Nanobody edits against a Lokiarchaeota PCI domain-containing protein

The binder covers a mostly helical surface on a PCI domain-containing protein from Candidatus Lokiarchaeota archaeon, where leucines lie among polar and charged side chains. It is a nanobody, and it meets this surface with its three CDR loops and part of its framework. All structures and outcomes here come from computation, and no affinity has been measured.

Target sequence: MNIEEFIKQLNKAQDLMSQEKYKEAIVLLEELKEIDKETNLNYNLTHRLYQLSSNCQSLYNQKIILMHINEISKNSTSLTLQKLNQILKDEFKINLEEKILVREIELLILRGLLSCRIEDNKILF

Starting binder: QVQLVESGGGSVQAGGSLRLSCAASGKTDGVNYMGWFRQAPGKEREGVAALELVLGFTYYADSVKGRFTVSLDNAKNTVYLQMNSLKPEDTALYYCAALDENPDDDDDSGPKLYWGQGTQVTVSA

Modelled complex:
């Protein structure tokens, strides 16, 4: 695969992410990682590839987190970060450090999708 | 810590346009996301728009989609909110926010949102 074709595939992955097709984008980005290991075409393309992959995983995590927080907030005024992280781990096999979980929640707040705050390792609705 | 200064607020008739600016200075090396919030008197603060600064992903509240555009000036560490087709309901104090992913290089406290002081937007009928 040449540089021009690799860029086209990165653009396709970014388009899939813009359409909220995160699982499809992850599949494509993982394929591109295997190609990059064998060819190592360009440092800047490798950097963009891993930035897209990280961002795509973050957006997928945010989608799952938002779905569960919206359900829990109907019946509760708070939720601990530890409890949420356990749900993500057990039900979705999403393994996050707590600081990364905080990041995903802060991004949901910044995006205007979540109206809560984090205080003393709790999410307050 | 990052310093955020909003400008460009003012009074405009319904249907008019305004452009808000948010200049980031100080510690900006960990800031990869910036966004806009607003708060009307007697209401809770709500998210309006956000921008991922590296890959260019944008996010909008449903109430402003198609009317507002968030963008970055690459040369100035400045995020803009272009507000078109303004309505009286858009009247609020508008705040800039930034997520610093590592606000203290020696601290494991994790990511944190930082806020500007706000700029007033008033839309008359």

Numbering runs sequentially along each chain, without an antibody scheme. Edits always name binder residues. Each mutant is made from the running best, initially the starting binder, and compared with it.

1. In CDR1, binder Y33 hydrogen-bonds to target N55 and rests against L107 and L110, while binder G110 in CDR3 grazes target K99. What does Y33I/G110S do? Result: Predicted affinity falls. Isoleucine keeps both leucine contacts, and serine still only grazes the lysine. The lost hydrogen bond or ring may matter, as may the loss of glycine's flexibility.

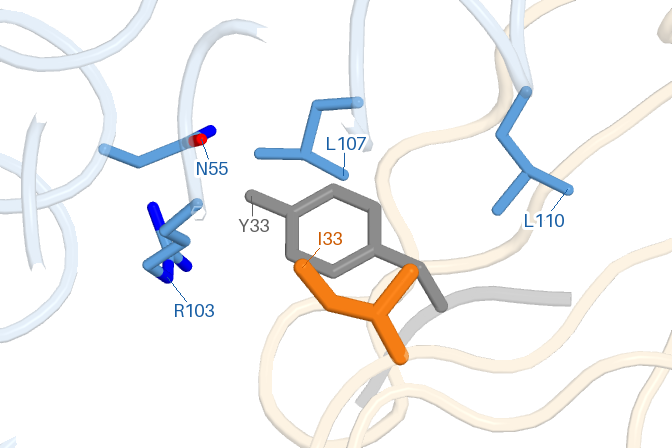
Y33I with target N55, L107 and L110, showing the old side chain in gray, the new in orange and target residues in blue. The close-ups each come from a single predicted structure, whose polar contacts are dashed; the text follows the consensus of the predictions, so the two can differ.

2. Binder F57 in CDR2 contacts target Q14, M17, L52 and N55, and binder L113 in CDR3 contacts target E106, I109 and L110. How does F57Y/L113Y fare? Result: It is predicted to be strongly deleterious. The binder cannot be placed reliably, so no contacts show which tyrosine is responsible.

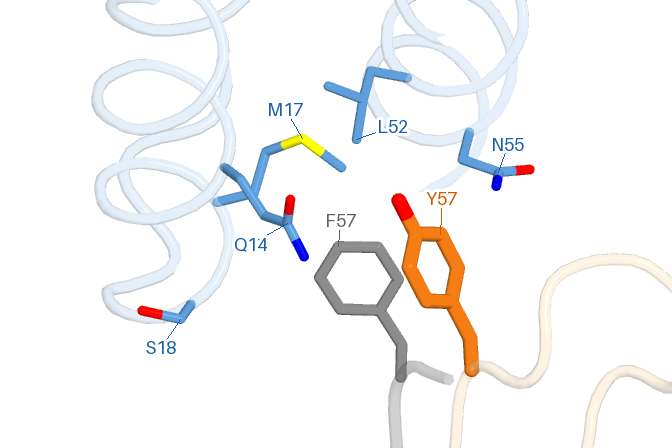
F57Y with target Q14, M17, L52 and N55.

3. Binder L55 in CDR2 lies against target Q51, L52 and N55. What follows from L55F? Result: Predicted affinity rises, and this mutant becomes the running best. Phenylalanine keeps target Q51 and L52 and reaches Q14, where it also makes a backbone hydrogen bond. Binder A50 gains target R111, while binder F57 loses target N55. The larger ring probably bridges the neighboring helices better.

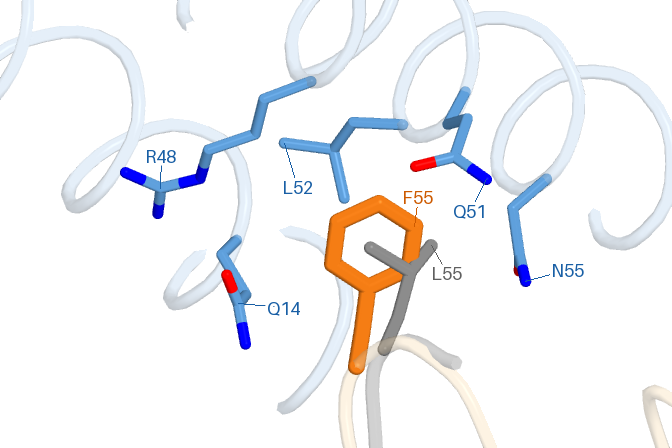
L55F with target Q14, Q51, L52 and N55.

4. Binder Y59 in CDR2 touches target L59 and R111, and binder P111 in CDR3 touches target R103. What is the effect of Y59F/P111S? Result: The pair is predicted to stabilize the complex, and both edits are carried forward. Phenylalanine keeps the tyrosine's partners, serine hydrogen-bonds to target E106, and binder E52 gains a hydrogen bond to target N55. Either the less polar ring or the new bonds could explain the gain.

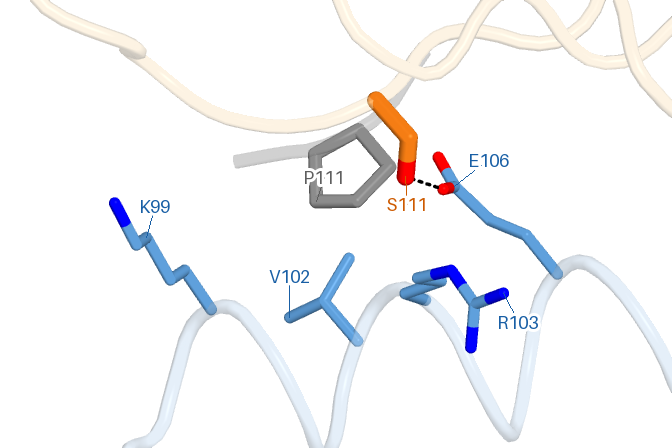
P111S with target K99, R103 and E106.

5. Binder V54 in CDR2 brushes target Q51, and binder F59 sits against target L59 and R111. What happens with V54Y/F59V? Result: Predicted affinity decreases sharply. No dependable model of the complex emerges. Valine may be too short to replace the ring, or tyrosine may crowd the loop.

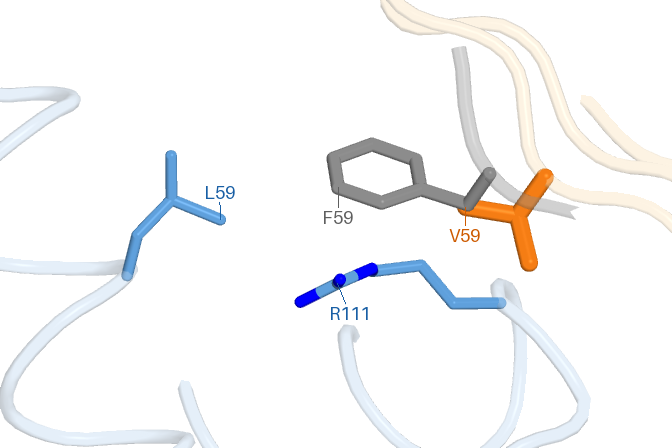
F59V with target L59 and R111.

6. Binder E52 in CDR2 hydrogen-bonds to target N55, and binder E101 in CDR3 forms a salt bridge with target R103. How does E52G/E101L compare? Result: It is predicted to destabilize the complex greatly. The binding arrangement is uncertain. Neither new side chain can make the old polar interaction, which is a plausible cause, though the two losses cannot be separated.

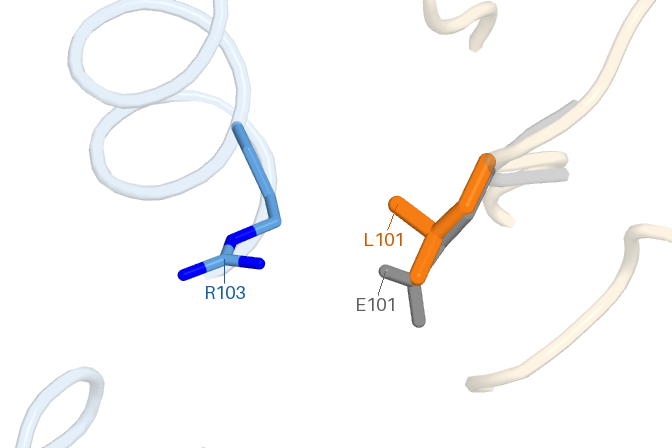
E101L with target R103.

7. In CDR3, binder K112 skims target E106, and binder L113 leans on target E106 and L110. What does K112D/L113I change? Result: Predicted affinity falls steeply. Isoleucine makes only faint contact with target E106 and I109. Target N55 loses its hydrogen bond to binder Y33, though binder E52 now nestles against it. The differently branched isoleucine may fit poorly, and aspartate, still near target E106, may be repelled.

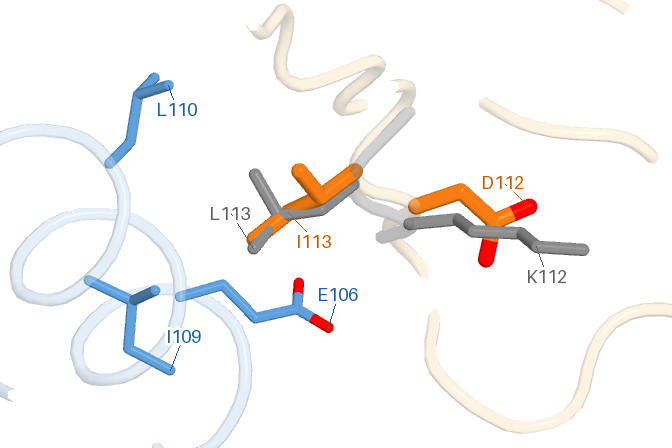
K112D and L113I with target E106, I109 and L110.

8. Binder F55 contacts target Q14, Q51 and L52, and binder F59 contacts target L59 and R111. Where does F55L/F59Y lead? Result: This mutant is predicted to be highly deleterious. Leucine trades target Q14 for N55, and tyrosine keeps only target R111. Binder A50, E52 and L113 also lose interactions. The phenylalanines probably help seat CDR2, with effects that spread across the interface.

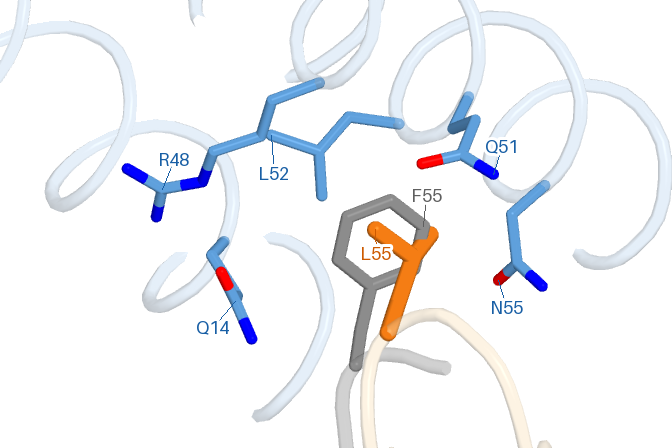
F55L with target Q14, Q51, L52 and N55.

9. Binder M34 in CDR1 scarcely reaches target L110, while binder D108 in CDR3 has a salt bridge and a backbone hydrogen bond with target K99. What comes of M34Y/D108P? Result: Predicted affinity decreases. Proline has no lasting target contact, the new tyrosine stays marginal, and binder Y33 loses its bond to target N55. Releasing the lysine may be the cost, or the bulkier residue may disturb CDR1.

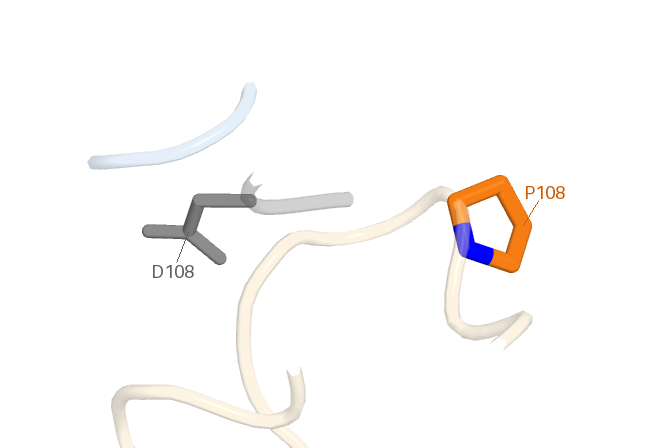
D108P, with the old binder laid onto the new pose and no target residue near enough to draw.

10. Binder F57 now lies among target Q14, M17, S18 and L52. How does F57R fare? Result: A large drop in affinity is predicted. The mutant has no trustworthy placement. A flexible, charged side chain probably suits the methionine and leucine here much less than a nonpolar ring does.

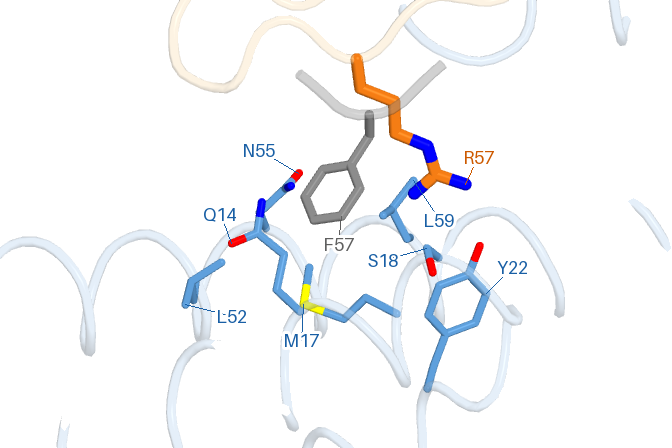
F57R with target Q14, M17, S18 and L52.

11. With binder F57 against the same target Q14, M17, S18 and L52, what does F57Y do alone? Result: It is predicted to destabilize the complex markedly. Tyrosine hydrogen-bonds to the backbone of target Q14 and keeps M17 and S18, but leaves L52. Binder E52 also loses its bond to target N55. Accommodating the hydroxyl seems to shift the ring off the leucine, at a cost the new bond does not repay.

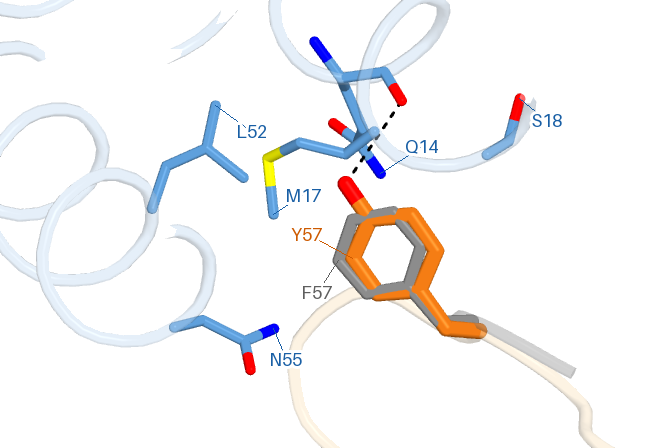
F57Y with target Q14, M17, S18 and L52.

12. Binder Y33 hydrogen-bonds to target N55 and contacts L107 and L110, while binder A97 in CDR3 only just reaches target L110. What is the effect of Y33H/A97I? Result: Predicted affinity increases, and both edits join the running best. Histidine keeps both leucine contacts without the hydrogen bond, and isoleucine settles against target L110. Fuller coverage of that leucine is a plausible reason, although neither edit is tested alone. The tyrosine's bond appears dispensable here.

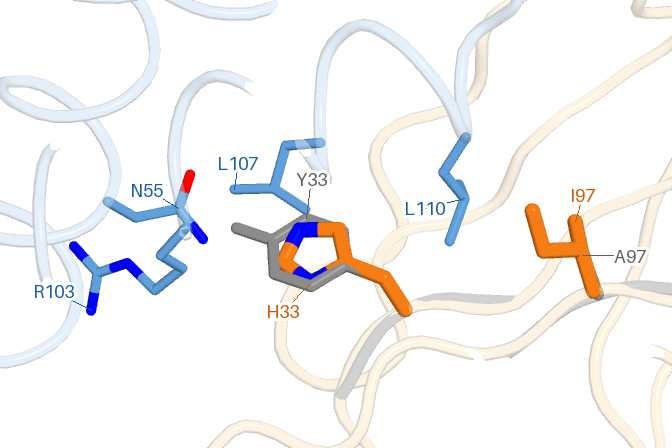
Y33H and A97I with target N55, L107 and L110.

13. Binder F59 touches target L59 and R111, while binder S111 touches target R103 and hydrogen-bonds to E106. What follows from F59I/S111R? Result: The pair is predicted to be severely deleterious. The complex cannot be modelled with confidence. Losing the ring may hurt, as may replacing a small hydrogen-bonding residue with a long positive one beside target R103.

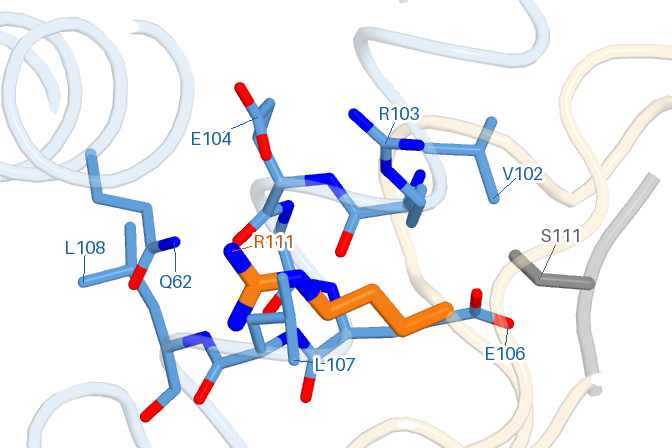
S111R, laid onto the earlier design's pose, with target V102, R103, E106 and L107.

14. Binder F57 contacts target Q14, M17, S18 and L52, and binder D108 now only brushes target K99. How does F57Y/D108T compare? Result: Predicted affinity falls far below that of the running best. Tyrosine again loses target L52 while keeping the other partners, and threonine makes no stable contact. Given mutant 11, F57Y is the likelier cause.

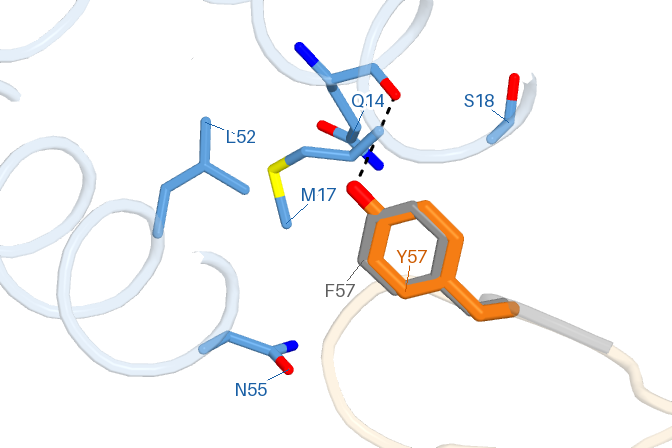
F57Y with target Q14, M17, S18 and L52.

15. Binder M34 grazes target L110, and binder F59 rests on target L59 and R111. What happens with M34L/F59Y? Result: It is predicted to destabilize the complex substantially. The new leucine has no persistent contact, and tyrosine loses target L59. Binder A50 parts from target R111, and binder E52 loses its bond to target N55. The resemblance to mutant 8 suggests that the hydroxyl unsettles CDR2, although tyrosine does reach target L59 in the starting binder.

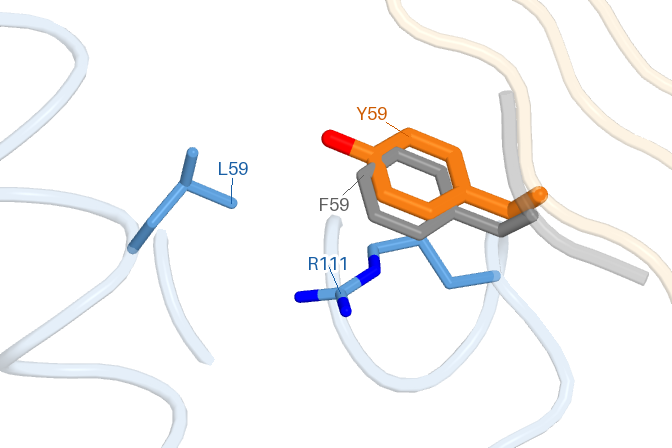
F59Y with target L59 and R111.

16. Binder F59 meets target L59 and R111, and binder S111 contacts target R103 and hydrogen-bonds to E106. What does F59E/S111V do? Result: Predicted affinity decreases greatly. Glutamate forms a salt bridge with target R111 and touches target L113, but leaves target L59. Valine contacts target R103 and E106 without a hydrogen bond, and binder E52, F57 and L113 lose interactions too. The new charge pair apparently cannot offset these losses.

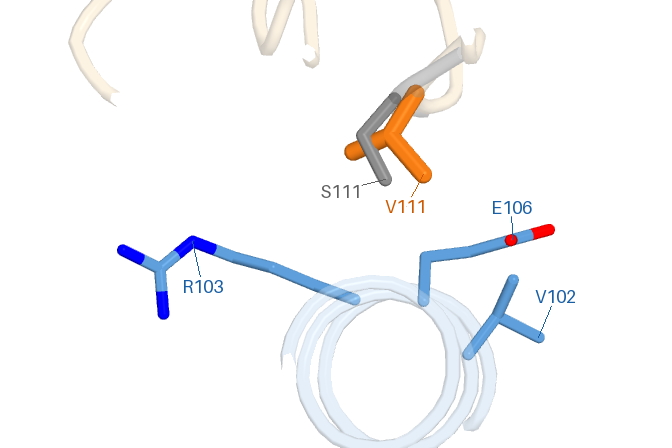
S111V with target V102, R103 and E106.

17. Binder D108 makes glancing contact with target K99. What comes of D108F? Result: The edit is predicted to be neutral, and the running best stays unchanged. Phenylalanine touches the lysine just as lightly, suggesting that this side chain contributes little in this design.

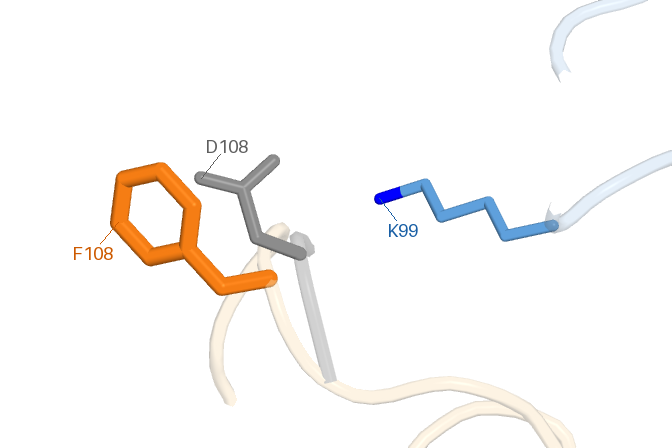
D108F with target K99.

18. Binder F57 sits against target Q14, M17, S18 and L52. How does F57V fare? Result: It is predicted to be deleterious. Valine merely skims target N55, and binder E52 loses its hydrogen bond to that residue. Although nonpolar, valine is probably too small to cover the patch.

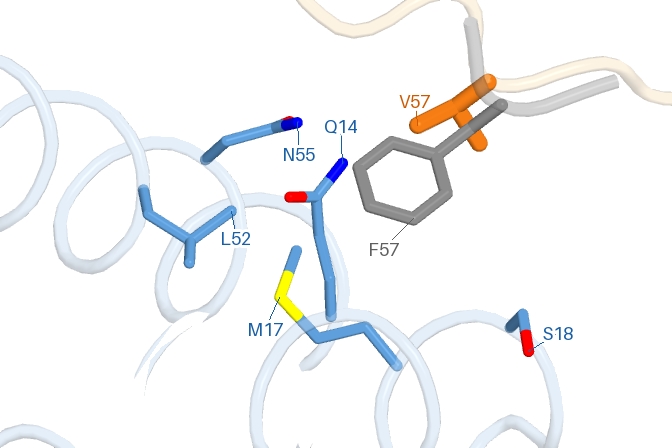
F57V with target Q14, M17, S18, L52 and N55.

The best design overall is mutant 12, which carries Y33H/L55F/Y59F/A97I/P111S. Its predicted affinity is far above that of the starting binder, and its interface is modelled with confidence.

Final binder: QVQLVESGGGSVQAGGSLRLSCAASGKTDGVNHMGWFRQAPGKEREGVAALELVFGFTFYADSVKGRFTVSLDNAKNTVYLQMNSLKPEDTALYYCIALDENPDDDDDSGSKLYWGQGTQVTVSA

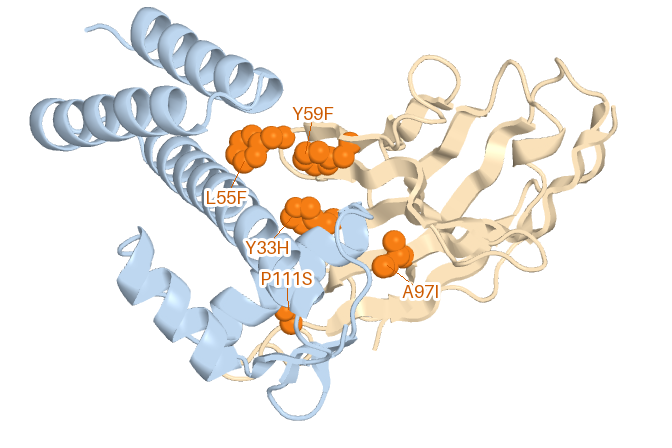
The whole final complex, with the target in pale blue, the binder in pale orange and side chains that differ from the start as orange spheres.

Against this target, the predictions favor phenylalanines at binder positions 55, 57 and 59. In that order, they cover target Q14, Q51, L52 and N55; target Q14, M17, S18 and L52; and target L59 and R111. They also favor close, largely nonpolar coverage of target L107, I109 and L110, supplied by binder H33, F37, I97, L99 and L113. Of these, H33 and I97 are supported only as a pair, and F37 and L99 are never varied.

Around these patches, the favored design uses polar partners: binder E52 for target N55, binder E101 for target R103, and the small binder S111 for target E106. Their support comes from mutants with paired edits, so their individual worth is less certain. Binder position 108 appears to tolerate a large side chain.

The predictions argue against a hydroxyl, a charge or a smaller side chain at binder position 57, and paired edits suggest the same at position 59. They also favor keeping leucine at binder position 113, and avoiding a new hydrogen bond or salt bridge that comes at the price of contact with the target's leucines.